Client: A tyrosine flanked by two arginines marks this helical site on the target, a transposase IS200-like domain-containing protein from Bacteroidota. The binder is an antibody Fv.

Target sequence: MPVRFQHDQQPNSIYFVTFTCYKWLPLFRETNAYDAVYKWFDSLYRNNIYVTGYVIMPNHVHALLYFPQMPKSLNTIIGNAKRFLAYQIIRRLEEKKPLTCWIHCMPV

Starting binder: VH: EVQLVESGGGLVQPGGSLRLSCAASGYTFSYYPMNWVRQAPGKGLEWVGMIDPDDDKTRYNQKFKDRFTISVDKSKNTLYLQMNSLRAEDTAVYYCARDLTELLPGDLAYWGQGTLVTVSS VL: DIQMTQSPSSLSASVGDRVTITCRASKTIYDFLAWYQQKPGKAPKLLIYSADELQSGVPSRFSGSGSGTDFTLTISSLQPEDFATYYCQQPIYLPSTFGQGTKVEIK

A model of the two together, with the target as the first chain:
């Protein structure tokens, strides 16, 4: 039934992800949320996922992720990253000034 | 396995003080925000506040304005809730809870058994 | 503060019934909604996070849906162990707030 997909038997995988701020607003800059992106990268390293390249722009993030072993829950990992970055931006906007801000960072 | 054990609850008179403890084990304590949630008898859940043990940054429900303080002792893997100027309406079971993930705060995946605080004259 | 309103406040149902509980937020919380189950004398247990993500170890008869302000928890075939009170929660705006609860009783 399973599963050609044991961790040690899968090829090394590289995944390109993009997170874009709502309406292309420069929300990483406006909230100074660049440190949140690095905190996400640190979490990836602790889970044996490596950032091999990235760019952080005021309104989006691109990252190349190296997976030595394919995780069972890749979509959850990417979805949680999107939610984390959105949460950080929303909280920082609320702390400075009440704003309605929507962040839907797209993992692909 | 993740375990959270609260202690320090009891009977206290109005105006009194009490410190609750939450002993944590089974995970790297500094990686996850910790929360206090309370439940008055027969009532719903009320978020008290949280702390990120990595940098000690706290956030509070303003309802508890200056009366409650959340802290950690990282050497003991212990979360605290200091409650001062207690009122009858503070009577509740107090739970500590850990976030589901290192990064996404507020989804409370692990809970202690709770400790009862009763404030009455 | 974001008000979380659950409906109904209580319900009675038979084993095998499909049960639906709704939660409405007073402003958009996007998909940042969690559902908890609490049995008498016990701590709450996380069932659903991010509106529709099933927590590890939770039976597949539980599911969540919705986004924005309107959310639903569904139990597809009620079991005797599902007798409990259910709470929704938004974690995104401070203070984090819970719905008032929905008590599910088995006939």
């Amino acid at each position: 039934m399973p599963v050609r997909f044991q961790h040690d038997q899968q090829p090394n995988s590289i995944y390109f992800v993009t997170f874009t701020c709502y309406k292309w607003l420069p929300l990483f800059r406006e909230t100074n949320a660049y440190d949140a992106v690095y905190k996400w990268f640190d979490s990836l390293y602790r889970n044996n996922i490596y950032v091999t390249g990235y760019v952080i722009m005021p309104n989006h993030v691109h990252a190349l992720l190296y997976f030595p072993q394919m995780p069972k829950s890749l979509n959850t990992i990417i979805g949680n990253a999107k939610r984390f970055l959105a949460y950080q931006i929303i909280r920082r906007l609320e702390e400075k000034k009440p704003l309605t801000c929507w962040i839907h960072c797209m993992p692909v | 396995e993740v375990q959270l054990v609260e202690s320090g609850g009891g009977l206290v008179q109005p105006g009194g003080s009490l410190r609750l403890s939450c002993a944590a084990s089974g995970y790297t304590f500094s990686y996850y925000p910790m929360n206090w949630v309370r439940q008055a008898p027969g009532k719903g859940l009320e978020w008290v506040g949280m702390i990120d043990p990595d940098d000690d940054k706290t956030r509070y429900n303003q309802k508890f304005k200056d009366r409650f303080t959340i802290s950690v002792d990282k050497s003991k893997n212990t979360l605290y809730l200091q409650m001062n100027s207690l009122r009858a309406e503070d009577t509740a079971v107090y739970y500590c809870a850990r976030d589901l993930t290192e990064l996404l705060p507020g989804d409370l995946a692990y809970w202690g058994q709770g400790t009862l605080v009763t404030v009455s004259s | 503060d974001i008000q979380m309103t659950q409906s109904p406040s209580s319900l009675s149902a038979s084993v095998g019934d499909r049960v639906t509980i709704t939660c409405r937020a007073s402003k958009t919380i996007y998909d940042f909604l969690a559902w908890y189950q609490q049995k008498p004398g016990k701590a709450p247990k996380l069932l659903i996070y991010s509106a529709d993500e099933l927590q590890s170890g939770v039976p597949s008869r539980f599911s969540g849906s919705g986004s924005g302000t309107d959310f639903t928890l569904t139990i597809s075939s009620l079991q005797p162990e599902d007798f409990a009170t259910y709470y929704c929660q938004q974690p995104i705006y401070l203070p984090s707030t819970f719905g008032q609860g929905t008590k599910v009783e088995i006939k």

Consultant: Every structure and outcome here is computed, and none is measured. Binder residues carry HC or LC, for heavy or light chain, and are numbered sequentially along each; unlabelled residues are the target's. At the start, HC CDR3 reaches W40, S43, R46, F84 and that tyrosine, Y87, while the LC loops cover R83, I90, R91 and E94.

Client: What do HC E102D and LC Y93G do?

Consultant: They are predicted to be beneficial, and this candidate becomes the baseline. The shorter HC D102 keeps the S43 hydrogen bond and R46 salt bridge and now nestles against S43. LC G93 gives up the ring's contacts with I90 and E94. The binder also shifts, so neither mutation alone gets the credit.

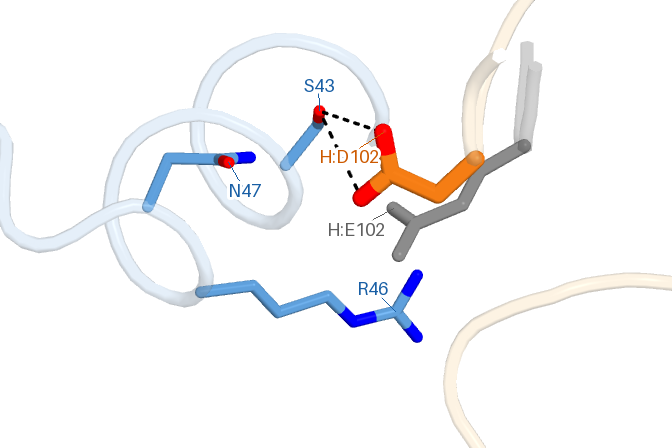
HC E102D beside target S43 and R46, with the old side chain gray, the new one orange and target residues blue. In every panel, a dashed line is a polar contact in that particular model; the discussion ignores those that don't recur across predictions.

Client: How about HC L103H with LC S50W?

Consultant: Computed binding goes down sharply. In the baseline, HC L103 sits among K39, W40, S43 and F84, and LC S50 lies against R83. The candidate cannot be placed reliably, so its contacts are unknown, but polar histidine probably suits that largely hydrophobic pocket poorly.

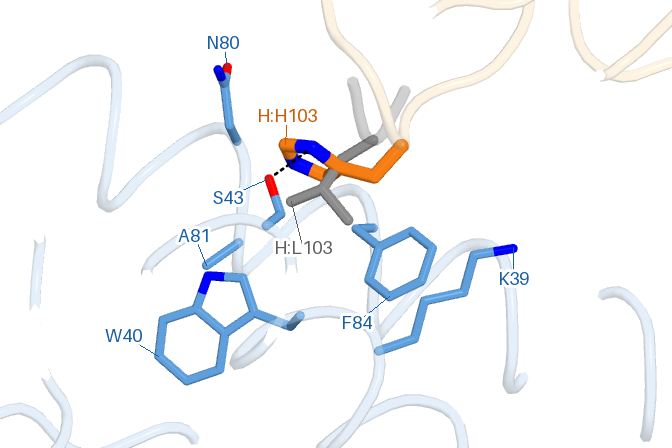
HC L103H among target K39, W40, S43 and F84.

Client: And HC D54A, HC D102N and LC Y30D?

Consultant: That is expected to be a much weaker binder, with no dependable placement. Both HC aspartates pair with R46 in the baseline, and neutral replacements cannot form those salt bridges. LC Y30D also puts an acid where tyrosine meets I90 and hydrogen-bonds to E94, possibly adding repulsion.

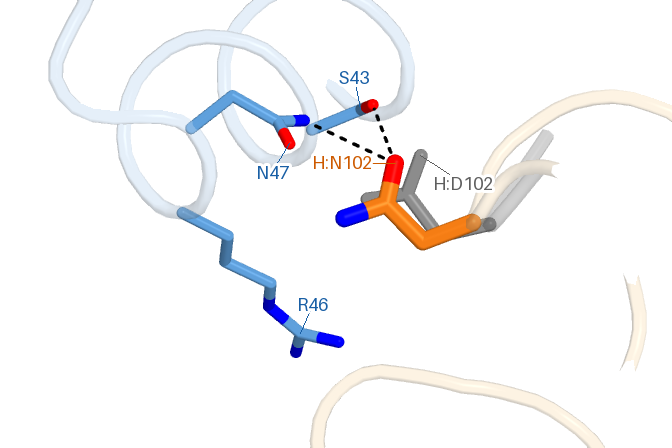
HC D102N near target S43 and R46.

Client: What follows from HC P53A and LC Y30F?

Consultant: They are predicted to be neutral, so the baseline stays. HC position 53 has no lasting target contact either way. LC F30 loses the E94 hydrogen bond but keeps I90 and adds I103, while HC D52 gains a K39 salt bridge. The tyrosine hydroxyl looks dispensable here.

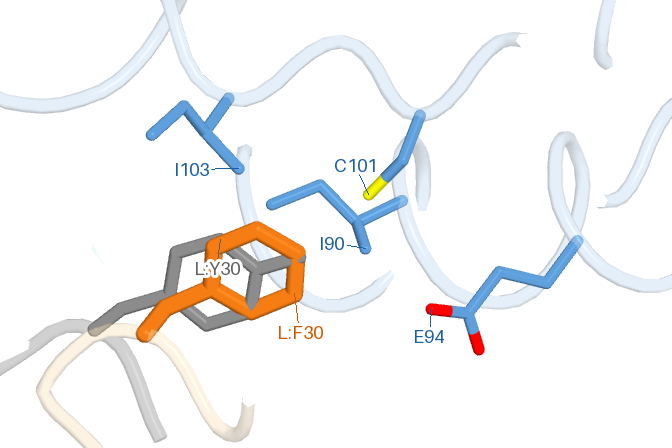
LC Y30F with target I90, E94 and I103.

Client: Suppose we combine HC T101S, HC L104D and LC Y30R.

Consultant: The candidate underperforms in silico, and its position is uncertain. HC T101 only grazes N80, but HC L104 rests against N80, R83 and F84, and LC Y30 against I90. Replacing two packing side chains with charged ones may be the cost.

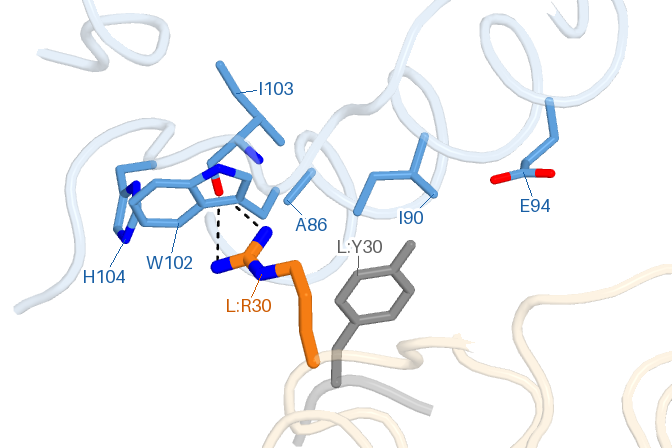
LC Y30R near target I90, E94 and W102.

Client: What about HC D102L, HC P105I and LC F32K?

Consultant: They are predicted to be strongly deleterious, leaving no trustworthy model of the complex. Leucine cannot reproduce the polar bonds of HC D102 to S43 and R46. Y87, which HC P105 only brushes, also loses its aromatic partner LC F32 to a lysine, perhaps unwelcome among the target's arginines.

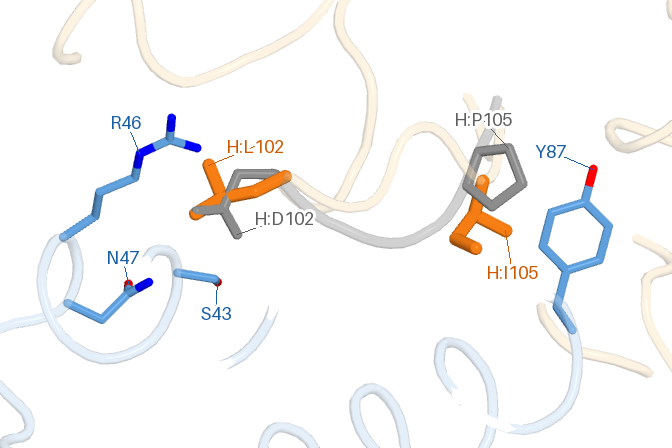
HC D102L and HC P105I laid onto the earlier design's pose, with target S43, R46 and Y87.

Client: And HC Y31M with LC Y30G?

Consultant: Computed binding goes down. In the baseline, HC Y31 leans on R46, and LC Y30 meets I90 and E94. The new contacts are unresolved, but removing both rings plausibly costs packing at both ends of the site.

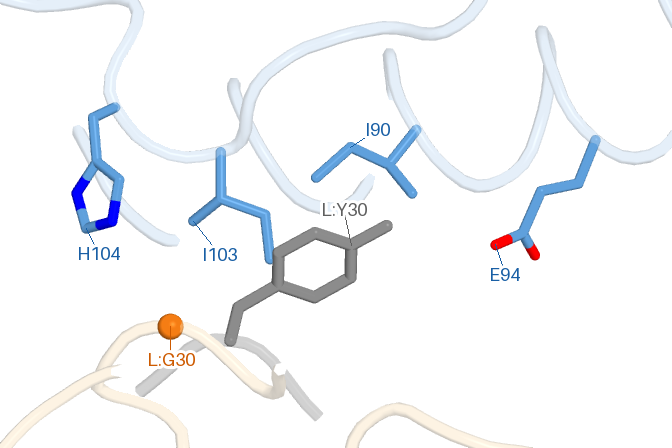
LC Y30G beside target I90 and E94.

Client: How do HC D99A and LC P91T fare?

Consultant: This candidate outperforms the baseline in silico and replaces it. HC position 99 has no persistent target contact before or after, and LC position 91 goes from none to skimming Y87. The effect seems indirect: the binder shifts, bringing HC L104 onto Y87, LC I92 onto I90 and HC D52 to K39, while LC D31 and LC E53 lose salt bridges to R83.

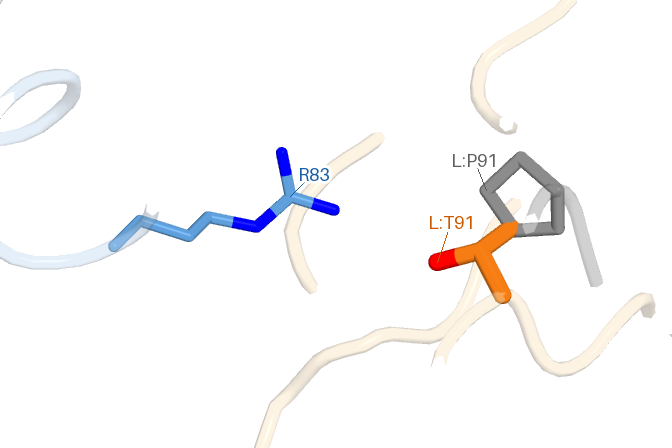
LC P91T with target R83.

Client: What happens with HC L103V and LC D31W?

Consultant: Expect a weaker binder. HC V103 retains only F84, losing K39, W40 and S43, which suggests valine is too short for the pocket. LC W31 trades a faint R83 contact for packing against A86, and LC E53 regains R83, apparently without making up the difference.

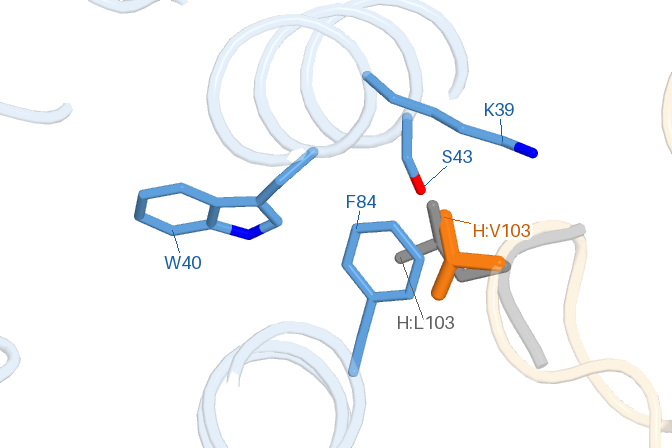
HC L103V among target K39, W40, S43 and F84.

Client: And HC L103F, HC L104D and HC D107N?

Consultant: The candidate underperforms badly in silico and has no reliable placement. HC D107 makes no steady target contact, whereas the two leucines together cover W40, F84 and Y87. A bulkier ring beside a new charge may disrupt that fit.

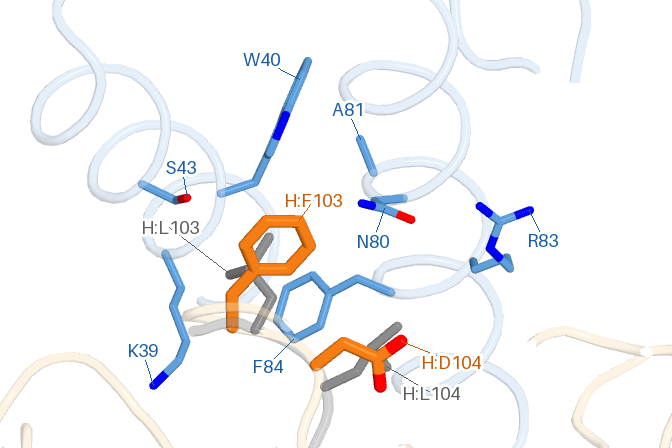
HC L103F and HC L104D with target W40, R83 and F84.

Client: What of HC L104W, LC S50W and LC I92W?

Consultant: Together they are predicted to be deleterious. HC W104 holds Y87 but loses R83 and F84, and HC P105 comes off Y87. LC W50 adds G79 and N80, and LC W92 adds R91. The extra bulk may widen the LC contact while unseating HC CDR3.

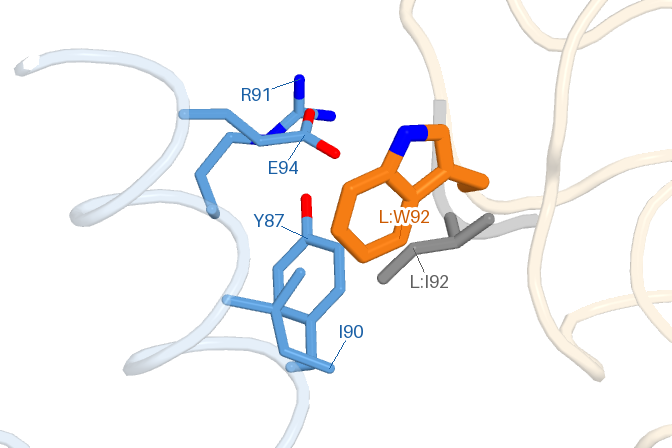
LC I92W beside target Y87, I90 and R91.

Client: How about HC Y31E with LC F32L?

Consultant: Computed binding falls. HC E31 still lies against R46 but forms no salt bridge, and LC L32 keeps R83 while losing Y87. Either aromatic ring could matter, since flat faces pack well against both arginine and tyrosine.

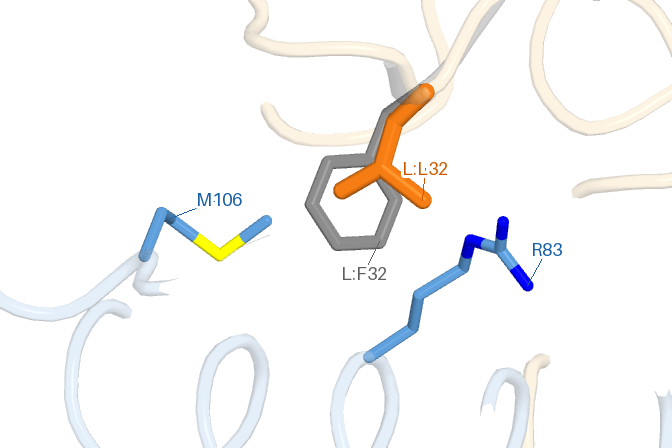
LC F32L near target R83 and M106, with the old binder laid onto the new pose.

Client: And HC D52W with HC D102Y?

Consultant: This is expected to be a far weaker binder. HC W52 hardly reaches K39, the aspartate's salt-bridge partner. HC Y102 touches K39, S43 and R46 but lacks the former hydrogen bond and salt bridge. Bulk seems a poor substitute for charge pairing at this basic patch.

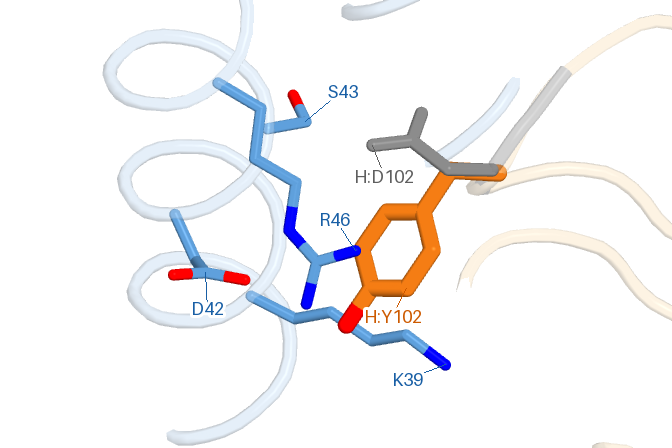
HC D102Y with target K39, S43 and R46.

Client: What do HC L104D, LC T91P and LC L94Y give?

Consultant: Computed binding is about unchanged, and the baseline stays. HC D104 exchanges packing against R83, F84 and Y87 for a backbone hydrogen bond to Y87. LC P91, through the backbone, and LC Y94 both hydrogen-bond to R91, replacing marginal contacts, and HC R59 pairs with E95. These polar gains may offset the lost packing, so the leucine is replaceable in some settings.

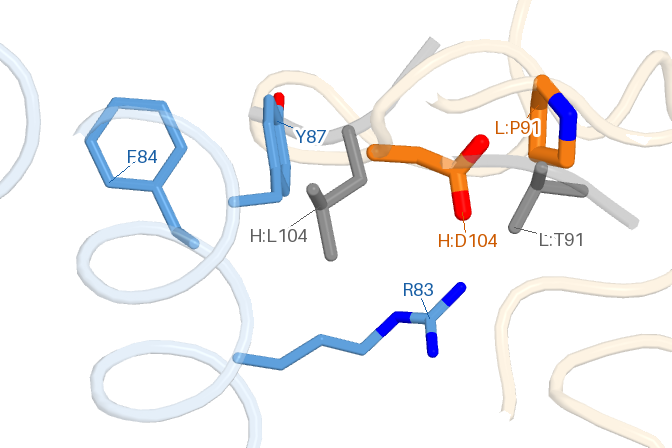
HC L104D and LC T91P with target R83, F84 and Y87.

Client: And HC D102S with LC Y30F?

Consultant: The pair underperforms in silico. HC S102 loses the bonds to S43 and R46, and neighbouring HC L103 slips off W40. LC F30 preserves the I90 contact and appears in an earlier neutral candidate, making serine the likelier cause.

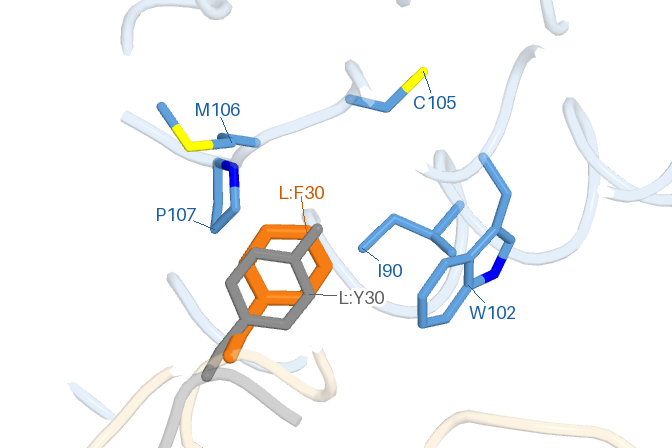
LC Y30F near target I90, W102 and M106.

Client: What about HC D102Y, HC L104E and LC G93S?

Consultant: Computed binding drops steeply, and the arrangement of the complex is unclear. LC G93 has only a glancing contact with R91 to lose. More plausibly, the damage comes from removing the acid that faces R46 along with the leucine covering R83, F84 and Y87.

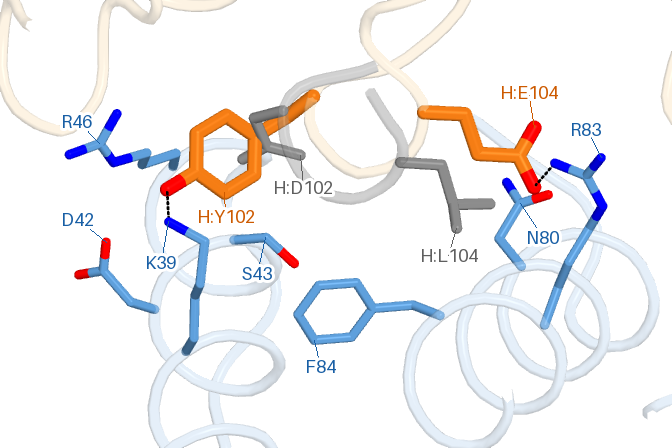
HC D102Y and HC L104E with target S43, R46, R83 and F84.

Client: How do HC P33H, LC G93F and LC L94D fare?

Consultant: This candidate is expected to be a stronger binder and becomes the baseline. Both LC positions previously just skim R91; now LC F93 rests against I90 and E94, and LC D94 forms a salt bridge with R91. Either could help, while HC position 33 still lacks a steady contact. Elsewhere, LC E53 regains R83, and HC D52 and HC L103 let go of K39.

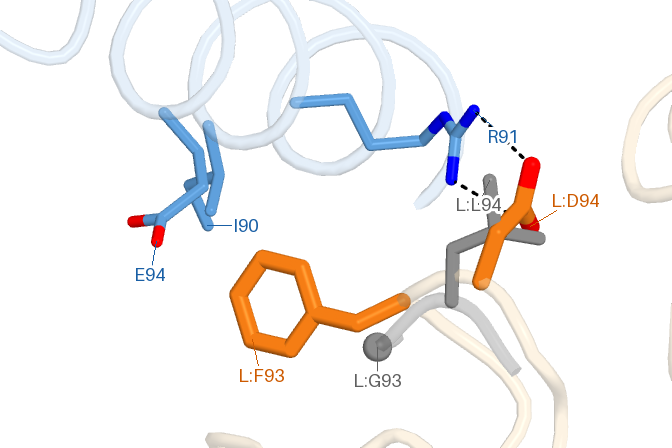
LC G93F and LC L94D beside target I90, R91 and E94.

Client: Which design is best overall?

Consultant: That one, which is predicted to bind far better than the start and has a confidently modelled interface. Relative to the start, it carries HC P33H, HC D99A, HC E102D, LC P91T, LC Y93F and LC L94D.

Its sequence: VH: EVQLVESGGGLVQPGGSLRLSCAASGYTFSYYHMNWVRQAPGKGLEWVGMIDPDDDKTRYNQKFKDRFTISVDKSKNTLYLQMNSLRAEDTAVYYCARALTDLLPGDLAYWGQGTLVTVSS VL: DIQMTQSPSSLSASVGDRVTITCRASKTIYDFLAWYQQKPGKAPKLLIYSADELQSGVPSRFSGSGSGTDFTLTISSLQPEDFATYYCQQTIFDPSTFGQGTKVEIK

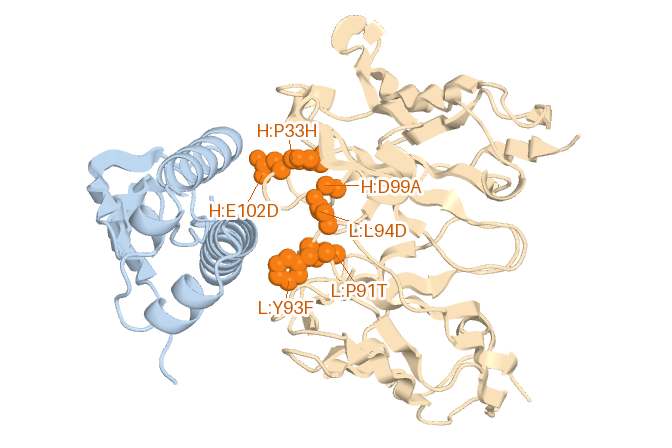
The whole final complex, with the target pale blue, the binder pale orange and side chains that differ from the start as orange spheres.

Client: So what does this target want from a binder?

Consultant: The predictions favor a hydrophobic centre edged with acids. Leucine at HC 103 fits against W40 and F84, while HC L104, HC P105, LC F32 and LC I92 surround Y87. Aromatic rings at LC 30 and LC 93 cover I90, and HC Y31 lies against R46. Around them, aspartate at HC 102 engages S43 and R46, LC E53 pairs with R83, and LC D94 with R91.

Because the mutations come in groups, single-position lessons remain inferences. Still, the predictions favor keeping the acid at HC 102, avoiding smaller, larger or polar replacements at HC 103, and not crowding the interface with tryptophans. A charge at HC 104 appears tolerable only alongside compensating polar contacts.